A tyrosine on one helix of the target, an Hpt domain protein, marked the site of this 63-residue minibinder, together with leucines on a neighbouring helix and an aspartate near the N-terminus. All structures and binding outcomes here were computed, and none was measured.

Target sequence: MSIDGFESLLALYRMSLKDSRQRVRRYWEALGSGELAEQEVEATVNDLRSQLHKLAGSAGSYGFDGLGDQARAMERFWMTWLAHSPNRRPGAAQAGRSLDGNYQRLLKMLDDAIAVASQASQAQE

Starting binder: SSILSKEVVEKLKNVKSKEEVRRIVDKAAEDYKDEFLRKNGGSEKAFERKKNLLIFMLFLIYF

Backbone model:
């Protein structure tokens, strides 16, 4: 992408990625805790889905296609989960355990993207 | 020189609406329009496309 100021955009995106990483971890850990009230479980899954949607929609435009693809796959899972009634779906904690590998990959991709964006900002100096 | 100077980036760190993003970028763009036109053959359409792309990329960050 040949945009003047892309390094500045990438610096701003790095901050957004850090925020997303923190939120995704918080929601995922809450779902796995077994401590959420039933109404809080669906709200937390929807908040997680919203963060995944944001990542899926933005990452490719900033040069992180793998991150975007991983986020979209996980978003699709949780959208499907939300579309089923509670008696026709696994509990959120169980679902999260089954997706632990996907989750760890997402965190790794977030960390890698944050590091790449940080290097681009430092190169301006 | 670019529309996204250090000062503009600082203003964008805490934006809360699409309207605020557009206002900040439109104002910053006016400051750099003449320089852009000199460097790019005088094309106002190219300038508007660059400005709109920056706004779209910022929307992806925040919204």
């Amino acid at each position: 992408m040949s945009i003047d100021g892309f390094e500045s955009l990438l610096a701003l995106y790095r901050m957004s990625l850090k925020d997303s990483r923190q939120r995704v971890r918080r929601y995922w850990e809450a779902l796995g805790s077994g401590e959420l009230a039933e109404q809080e479980v669906e709200a937390t899954v929807n908040d997680l889905r919203s963060q995944l949607h944001k990542l899926a929609g933005s990452a490719g435009s900033y040069g992180f296609d793998g991150l975007g693809d991983q986020a979209r796959a996980m978003e699709r899972f949780w959208m499907t989960w939300l579309a089923h009634s509670p008696n026709r779906r696994p509990g959120a904690a169980q679902a999260g355990r089954s997706l632990d590998g996907n989750y760890q990959r997402l965190l790794k991709m977030l960390d890698d993207a944050i590091a790449v964006a940080s290097q681009a900002s430092q190169a301006q100096e | 020189s670019s529309i996204l100077s250090k000062e503009v980036v600082e203003k964008l760190k805490n934006v809360k609406s699409k309207e605020e993003v557009r206002r900040i970028v439109d104002k910053a763009a006016e400051d750099y329009k003449d320089e852009f036109l000199r460097k790019n053959g005088g094309s106002e359409k190219a300038f508007e496309r660059k400005k709109n792309l920056l706004i779209f990329m910022l929307f992806l960050i925040y919204f």

In the starting model, binder M57 and I61 in helix 3 met that tyrosine, target Y62, while binder helix 1 lay against target L12 and M15. Each candidate was compared with its parent, the best design up to that point.

Introducing L58→K into binder helix 3 sharply lowered predicted affinity. The leucine had rested against target L9, and with lysine the binder could not be placed reliably. Putting a charge against that hydrophobic side chain was the likely cost.

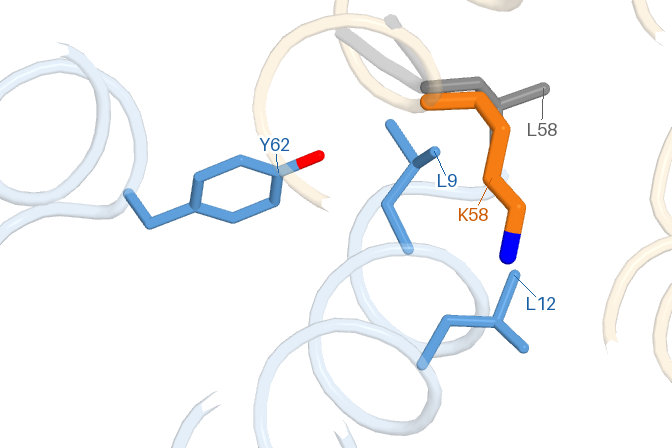
L58→K is overlaid on the parent's pose, with the old side chain gray, the new one orange, and target L9, L12 and Y62 blue. The close-ups each come from a single predicted structure, whose polar contacts are dashed; a bond that most other predictions lack is treated as absent in the text.

Following I61→Y in helix 3, the target was predicted to be bound less well than by the parent. Isoleucine had contacted target L12, Y13 and Y62, with backbone hydrogen bonds to target S16 and K54. Tyrosine kept no stable contact and the binder sat differently, suggesting that the ring did not fit.

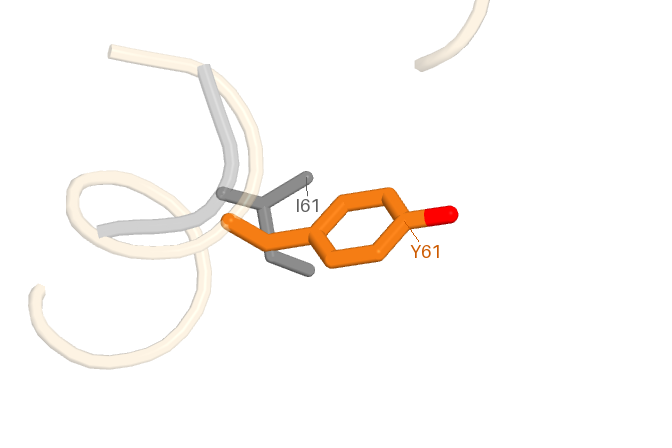
I61→Y is shown with the parent laid onto the new pose.

Against the target, the K50→R variant was modelled as on par with the parent, and it was not kept. This helix 3 lysine had formed a salt bridge with target D4, which arginine only grazed. That bridge may therefore have contributed little.

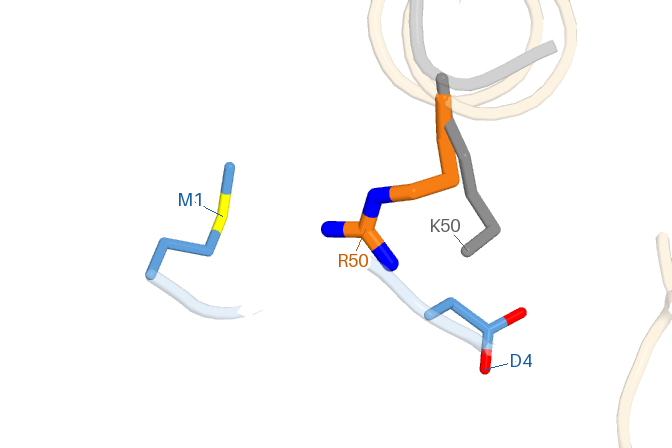
K50→R is shown with target M1 and D4.

The complex with the K13→W variant was predicted to be less tight than the parent's. From helix 1, lysine had leaned on target M15, and tryptophan reached target L12 as well. The contacts did not explain the loss, but covering more hydrophobic surface was evidently not enough.

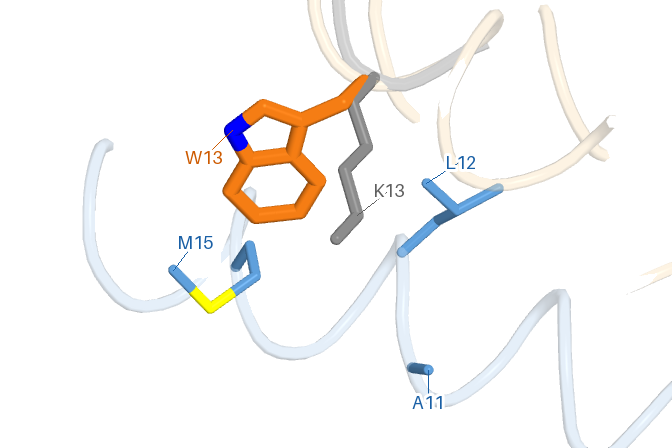
K13→W is shown beside target A11, L12 and M15.

The replacement I61→F was expected to weaken the complex greatly. Isoleucine's seat among target L12, Y13 and Y62 gave way to no dependable binding geometry. Since both aromatic replacements lost ground, ring size and shape seemed a likelier problem than tyrosine's hydroxyl.

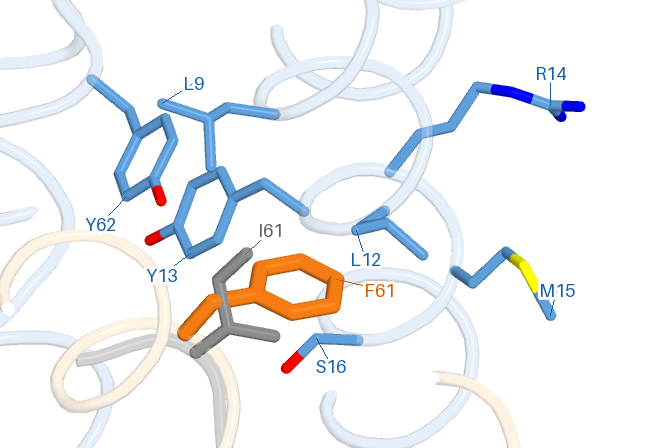
I61→F is overlaid on the parent's pose among target residues including L12, Y13, S16 and Y62.

With L54→I in helix 3, predicted affinity rose, and this candidate became the parent. Leucine had brushed target I3, D4 and L9, while isoleucine brushed only D4 and L9. Such light contacts offered no clear reason for the gain, though a subtle change in fit was possible.

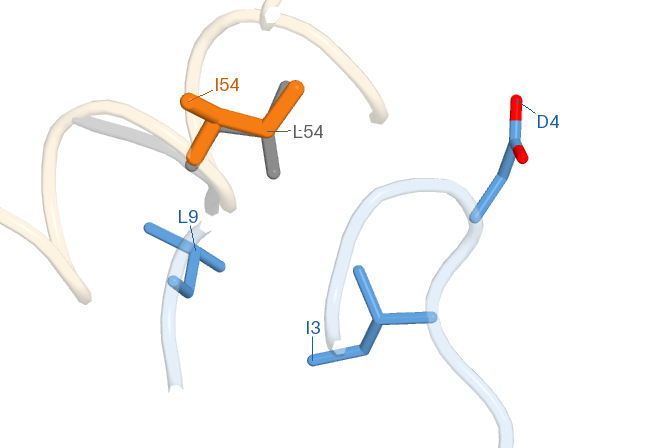
L54→I is shown near target I3, D4 and L9.

Introducing L58→I + Y62→F into helix 3 lowered computed affinity. Binder position 58 still met target L9, and the ring at 62, which had skimmed target L12, now skimmed target K54 too. Elsewhere, binder M57 lost a contact with target F6 present in the parent. The helix may have settled differently, but neither replacement could be blamed alone.

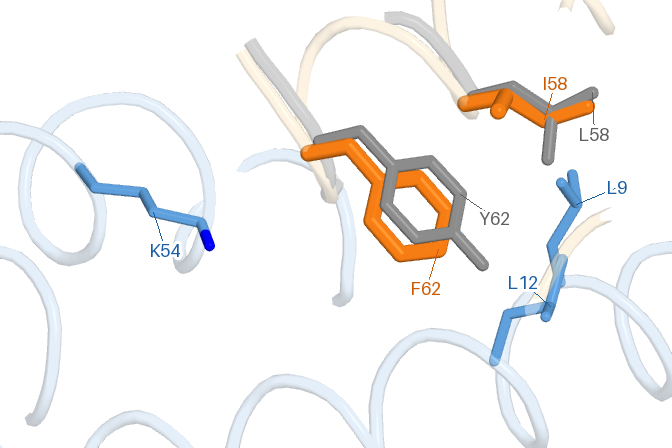
L58→I + Y62→F is shown with target L9, L12 and K54.

Following L60→S + Y62→L, predicted binding was far worse than the parent's. On helix 3, L60 had lightly touched target G57, S58, S61 and Y62, and the binder's own Y62 had just reached target L12. The variant had no trustworthy placement. One or both of these marginal residues may have mattered more than their contacts implied.

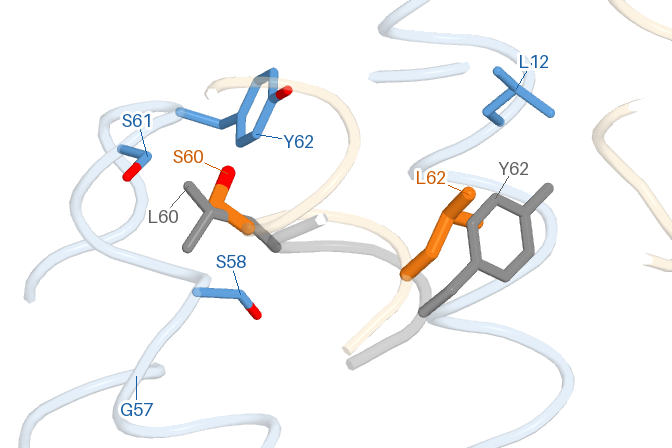
L60→S + Y62→L is shown with target L12, G57, S58, S61 and Y62.

Against the target, the L4→F variant performed worse than the parent in the prediction. In the binder's N-terminal loop, leucine had lain against target S8 and L9, with a backbone hydrogen bond to S8. Phenylalanine added target G5 but lost that bond, and binder V9 came away from target L12. The rigid ring probably displaced the loop and the start of helix 1.

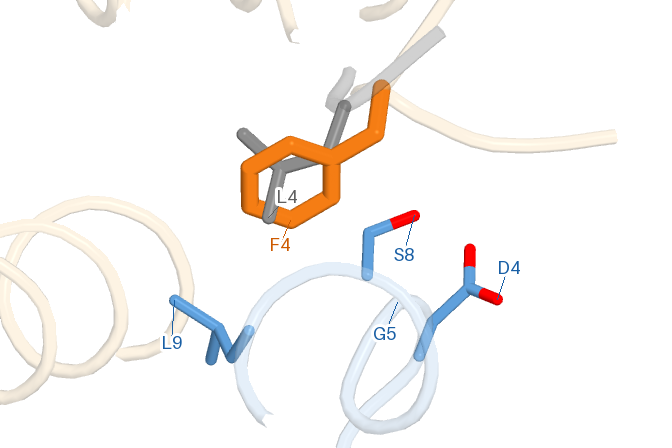
L4→F is shown beside target D4, G5, S8 and L9.

The complex with the L4→M variant was modelled as about as tight as the parent's, so leucine stayed. Methionine also reached target G5, but preserved the contacts with S8 and L9 and the backbone hydrogen bond. A flexible hydrophobic chain could apparently adapt where a ring could not.

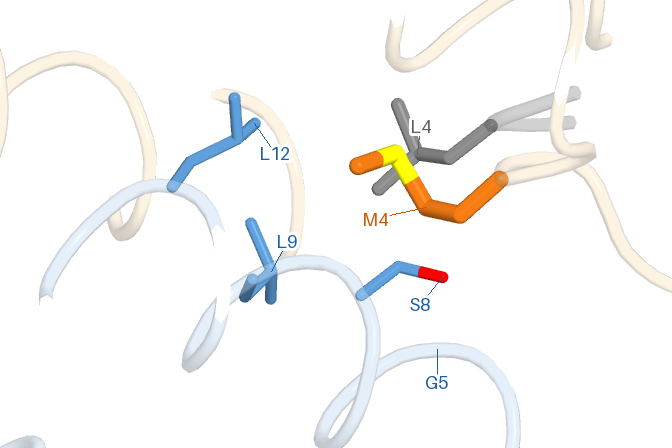
L4→M is shown beside target G5, S8, L9 and L12.

The replacement M57→F in helix 3 was expected to weaken the complex. Methionine had nestled against target F6, L9, S61 and Y62, with a backbone hydrogen bond to Y62. Phenylalanine retained all of this and added target I3, while binder L60 gained contact with target Y62. Nothing in those contacts accounted for the decline, though the stiffer side chain may have strained the fit.

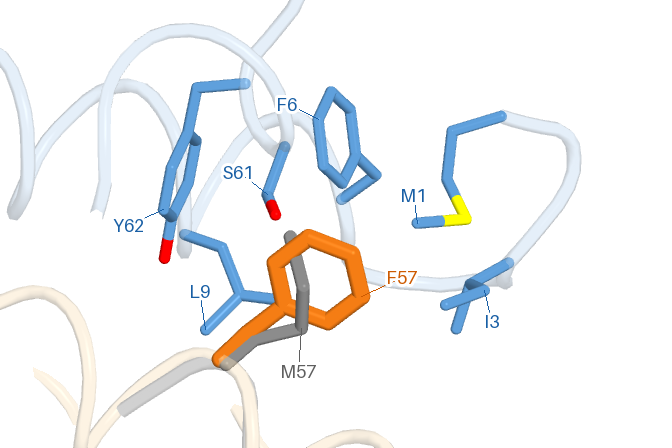
M57→F is shown among target M1, I3, F6, L9, S61 and Y62.

With L4→T, predicted affinity fell far below the parent's. Leucine had held the loop against target S8 and L9, whereas threonine yielded no convincing complex. Being shorter, polar and branched at the beta carbon, it was probably a poor substitute against target L9.

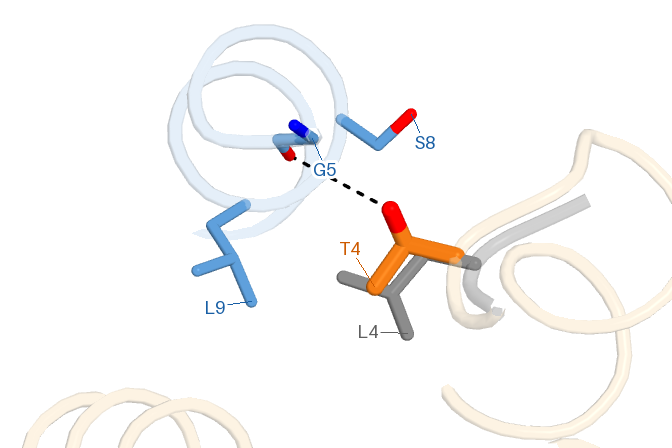
L4→T is shown near target G5, S8 and L9.

Introducing K45→E + K50→Q into helix 3 raised predicted affinity, and both were carried forward. Binder position 45 had no lasting target contact before or after. At 50, lysine's salt bridge and packing with target D4 were exchanged for glutamine's hydrogen bonds to the backbone of target S2 and D4, plus contact with target I3. An amide can both donate and accept hydrogen bonds, which suits an exposed loop backbone. That was a plausible source of the gain, but the charge reversal at 45 could also have contributed.

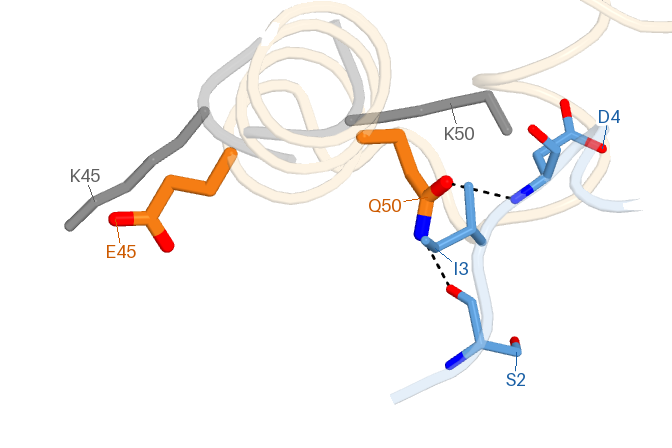
K45→E + K50→Q is shown with target S2, I3 and D4.

Following I3→F in the binder's N-terminal loop, the target was predicted to be bound about as well as by the parent, which was retained. A glancing contact with target D4 became a fuller one, and binder L60 settled against target S58, without evident benefit.

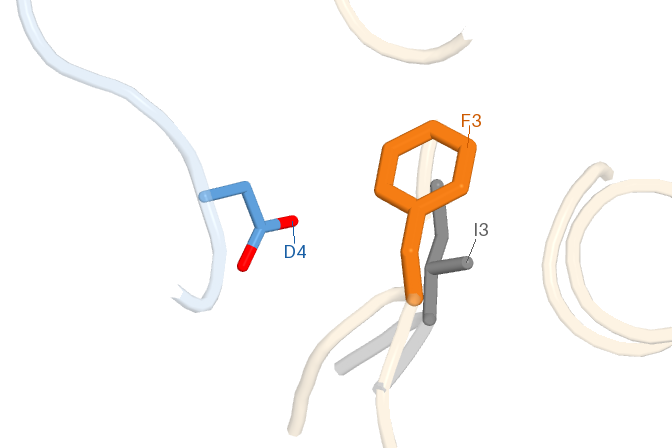
Binder I3→F is shown next to target D4.

Against the target, the V8→A variant was computed to outperform the parent, and it took over that role. Neither residue at this helix 1 position made steady contact with the target. However, binder I3 gained packing and a backbone hydrogen bond with target D4, binder L60 met target S58, and binder L4 lost its backbone hydrogen bond to target S8. The effect seemed indirect, perhaps because the smaller side chain let the nearby loop shift.

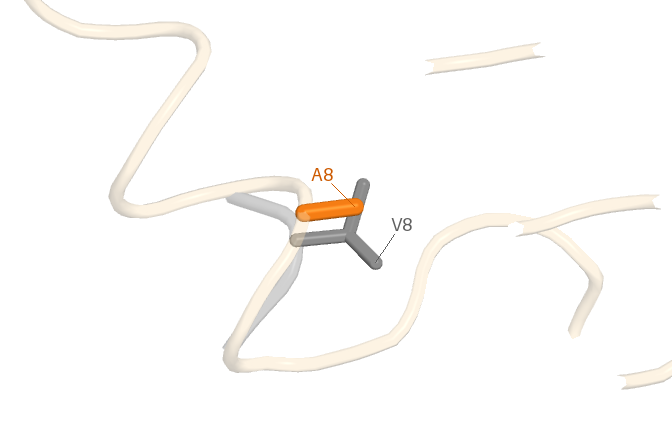
V8→A is shown with no target residue near enough to draw.

The complex with the Q50→L variant was predicted to be far less tight than the parent's. Glutamine had hydrogen-bonded to the backbone of target S2 and D4 while touching I3 and D4, and leucine left the binder without a credible position. Lysine, arginine and glutamine all have polar ends, so leucine's lack of one was the likely problem.

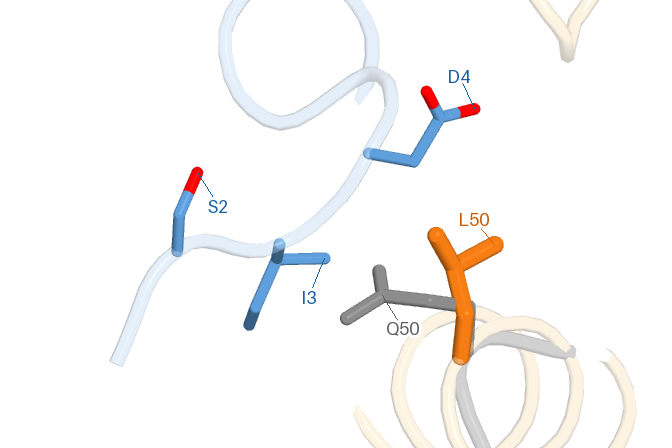
Q50→L is overlaid on the parent's pose beside target S2, I3 and D4.

The replacement L4→I was expected to weaken the complex severely. Leucine had still been lying against target S8 and L9, but its isomer gave no reliable arrangement. Together with the threonine result, this suggested that the loop tolerated beta branching poorly, even in a hydrophobic residue.

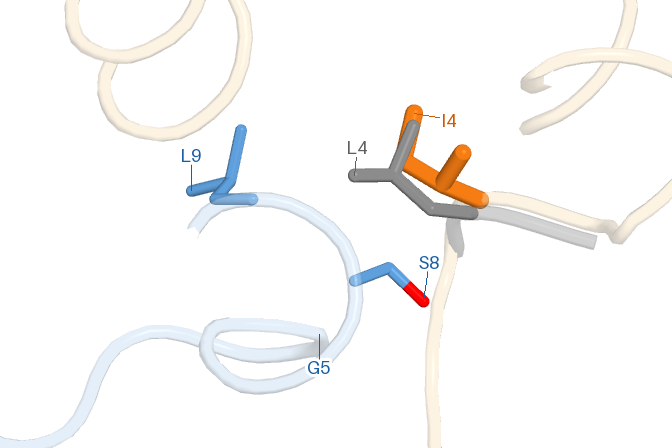
L4→I is overlaid on the parent's pose beside target G5, S8 and L9.

With Y62→W in binder helix 3, predicted affinity dropped relative to the parent. Tyrosine had scarcely reached target L12, whereas tryptophan pressed against it. As at binder position 13, extra contact from a tryptophan came with a poorer result, for reasons the contacts did not reveal.

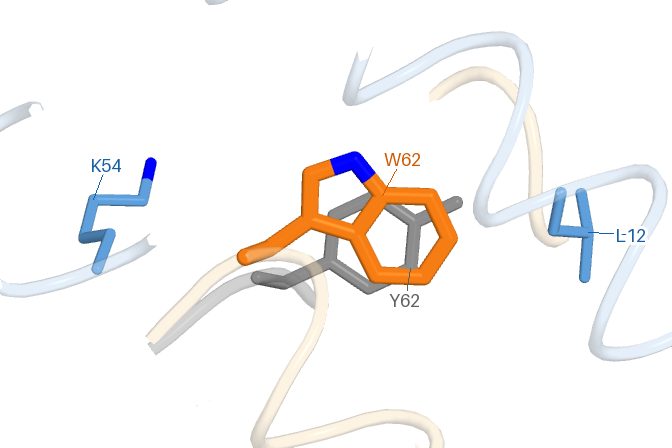
Binder Y62→W is shown with target L12 and K54.

The best design overall carried V8→A + K45→E + K50→Q + L54→I. It was predicted to bind far better than the starting binder, with a confidently modelled interface.

Final binder: SSILSKEAVEKLKNVKSKEEVRRIVDKAAEDYKDEFLRKNGGSEEAFERQKNLIIFMLFLIYF

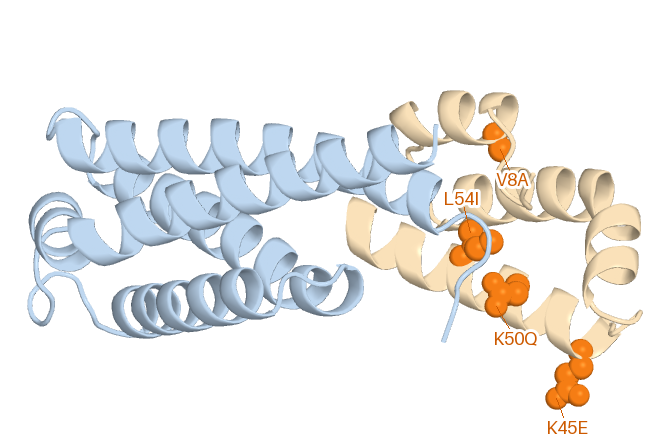
The whole final complex is shown with the target pale blue, the binder pale orange, and side chains that differ from the start as orange spheres.

For this target, the predictions favored a non-aromatic hydrophobic face on binder helix 3: I54 and L58 against target L9, M57 against target L9 and Y62, and I61 among target L12, Y13 and Y62. Binder V9, L12 and K13 completed that surface along target L12 and M15. At binder position 4 they favored leucine or methionine, and at 50 a polar side chain facing the target's N-terminal loop, with glutamine doing best when paired with E45. Away from direct contact, alanine was preferred to valine at binder position 8.

The changes to avoid in the binder, on the same predictions, were lysine at 58, leucine at 50, beta branching at 4, aromatic rings at 4, 57 and 61, and tryptophan at 13 or 62. The paired replacements also argued for leaving binder L58, L60 and Y62 in place. Matching side-chain shape and polarity appeared to count for more than adding bulk.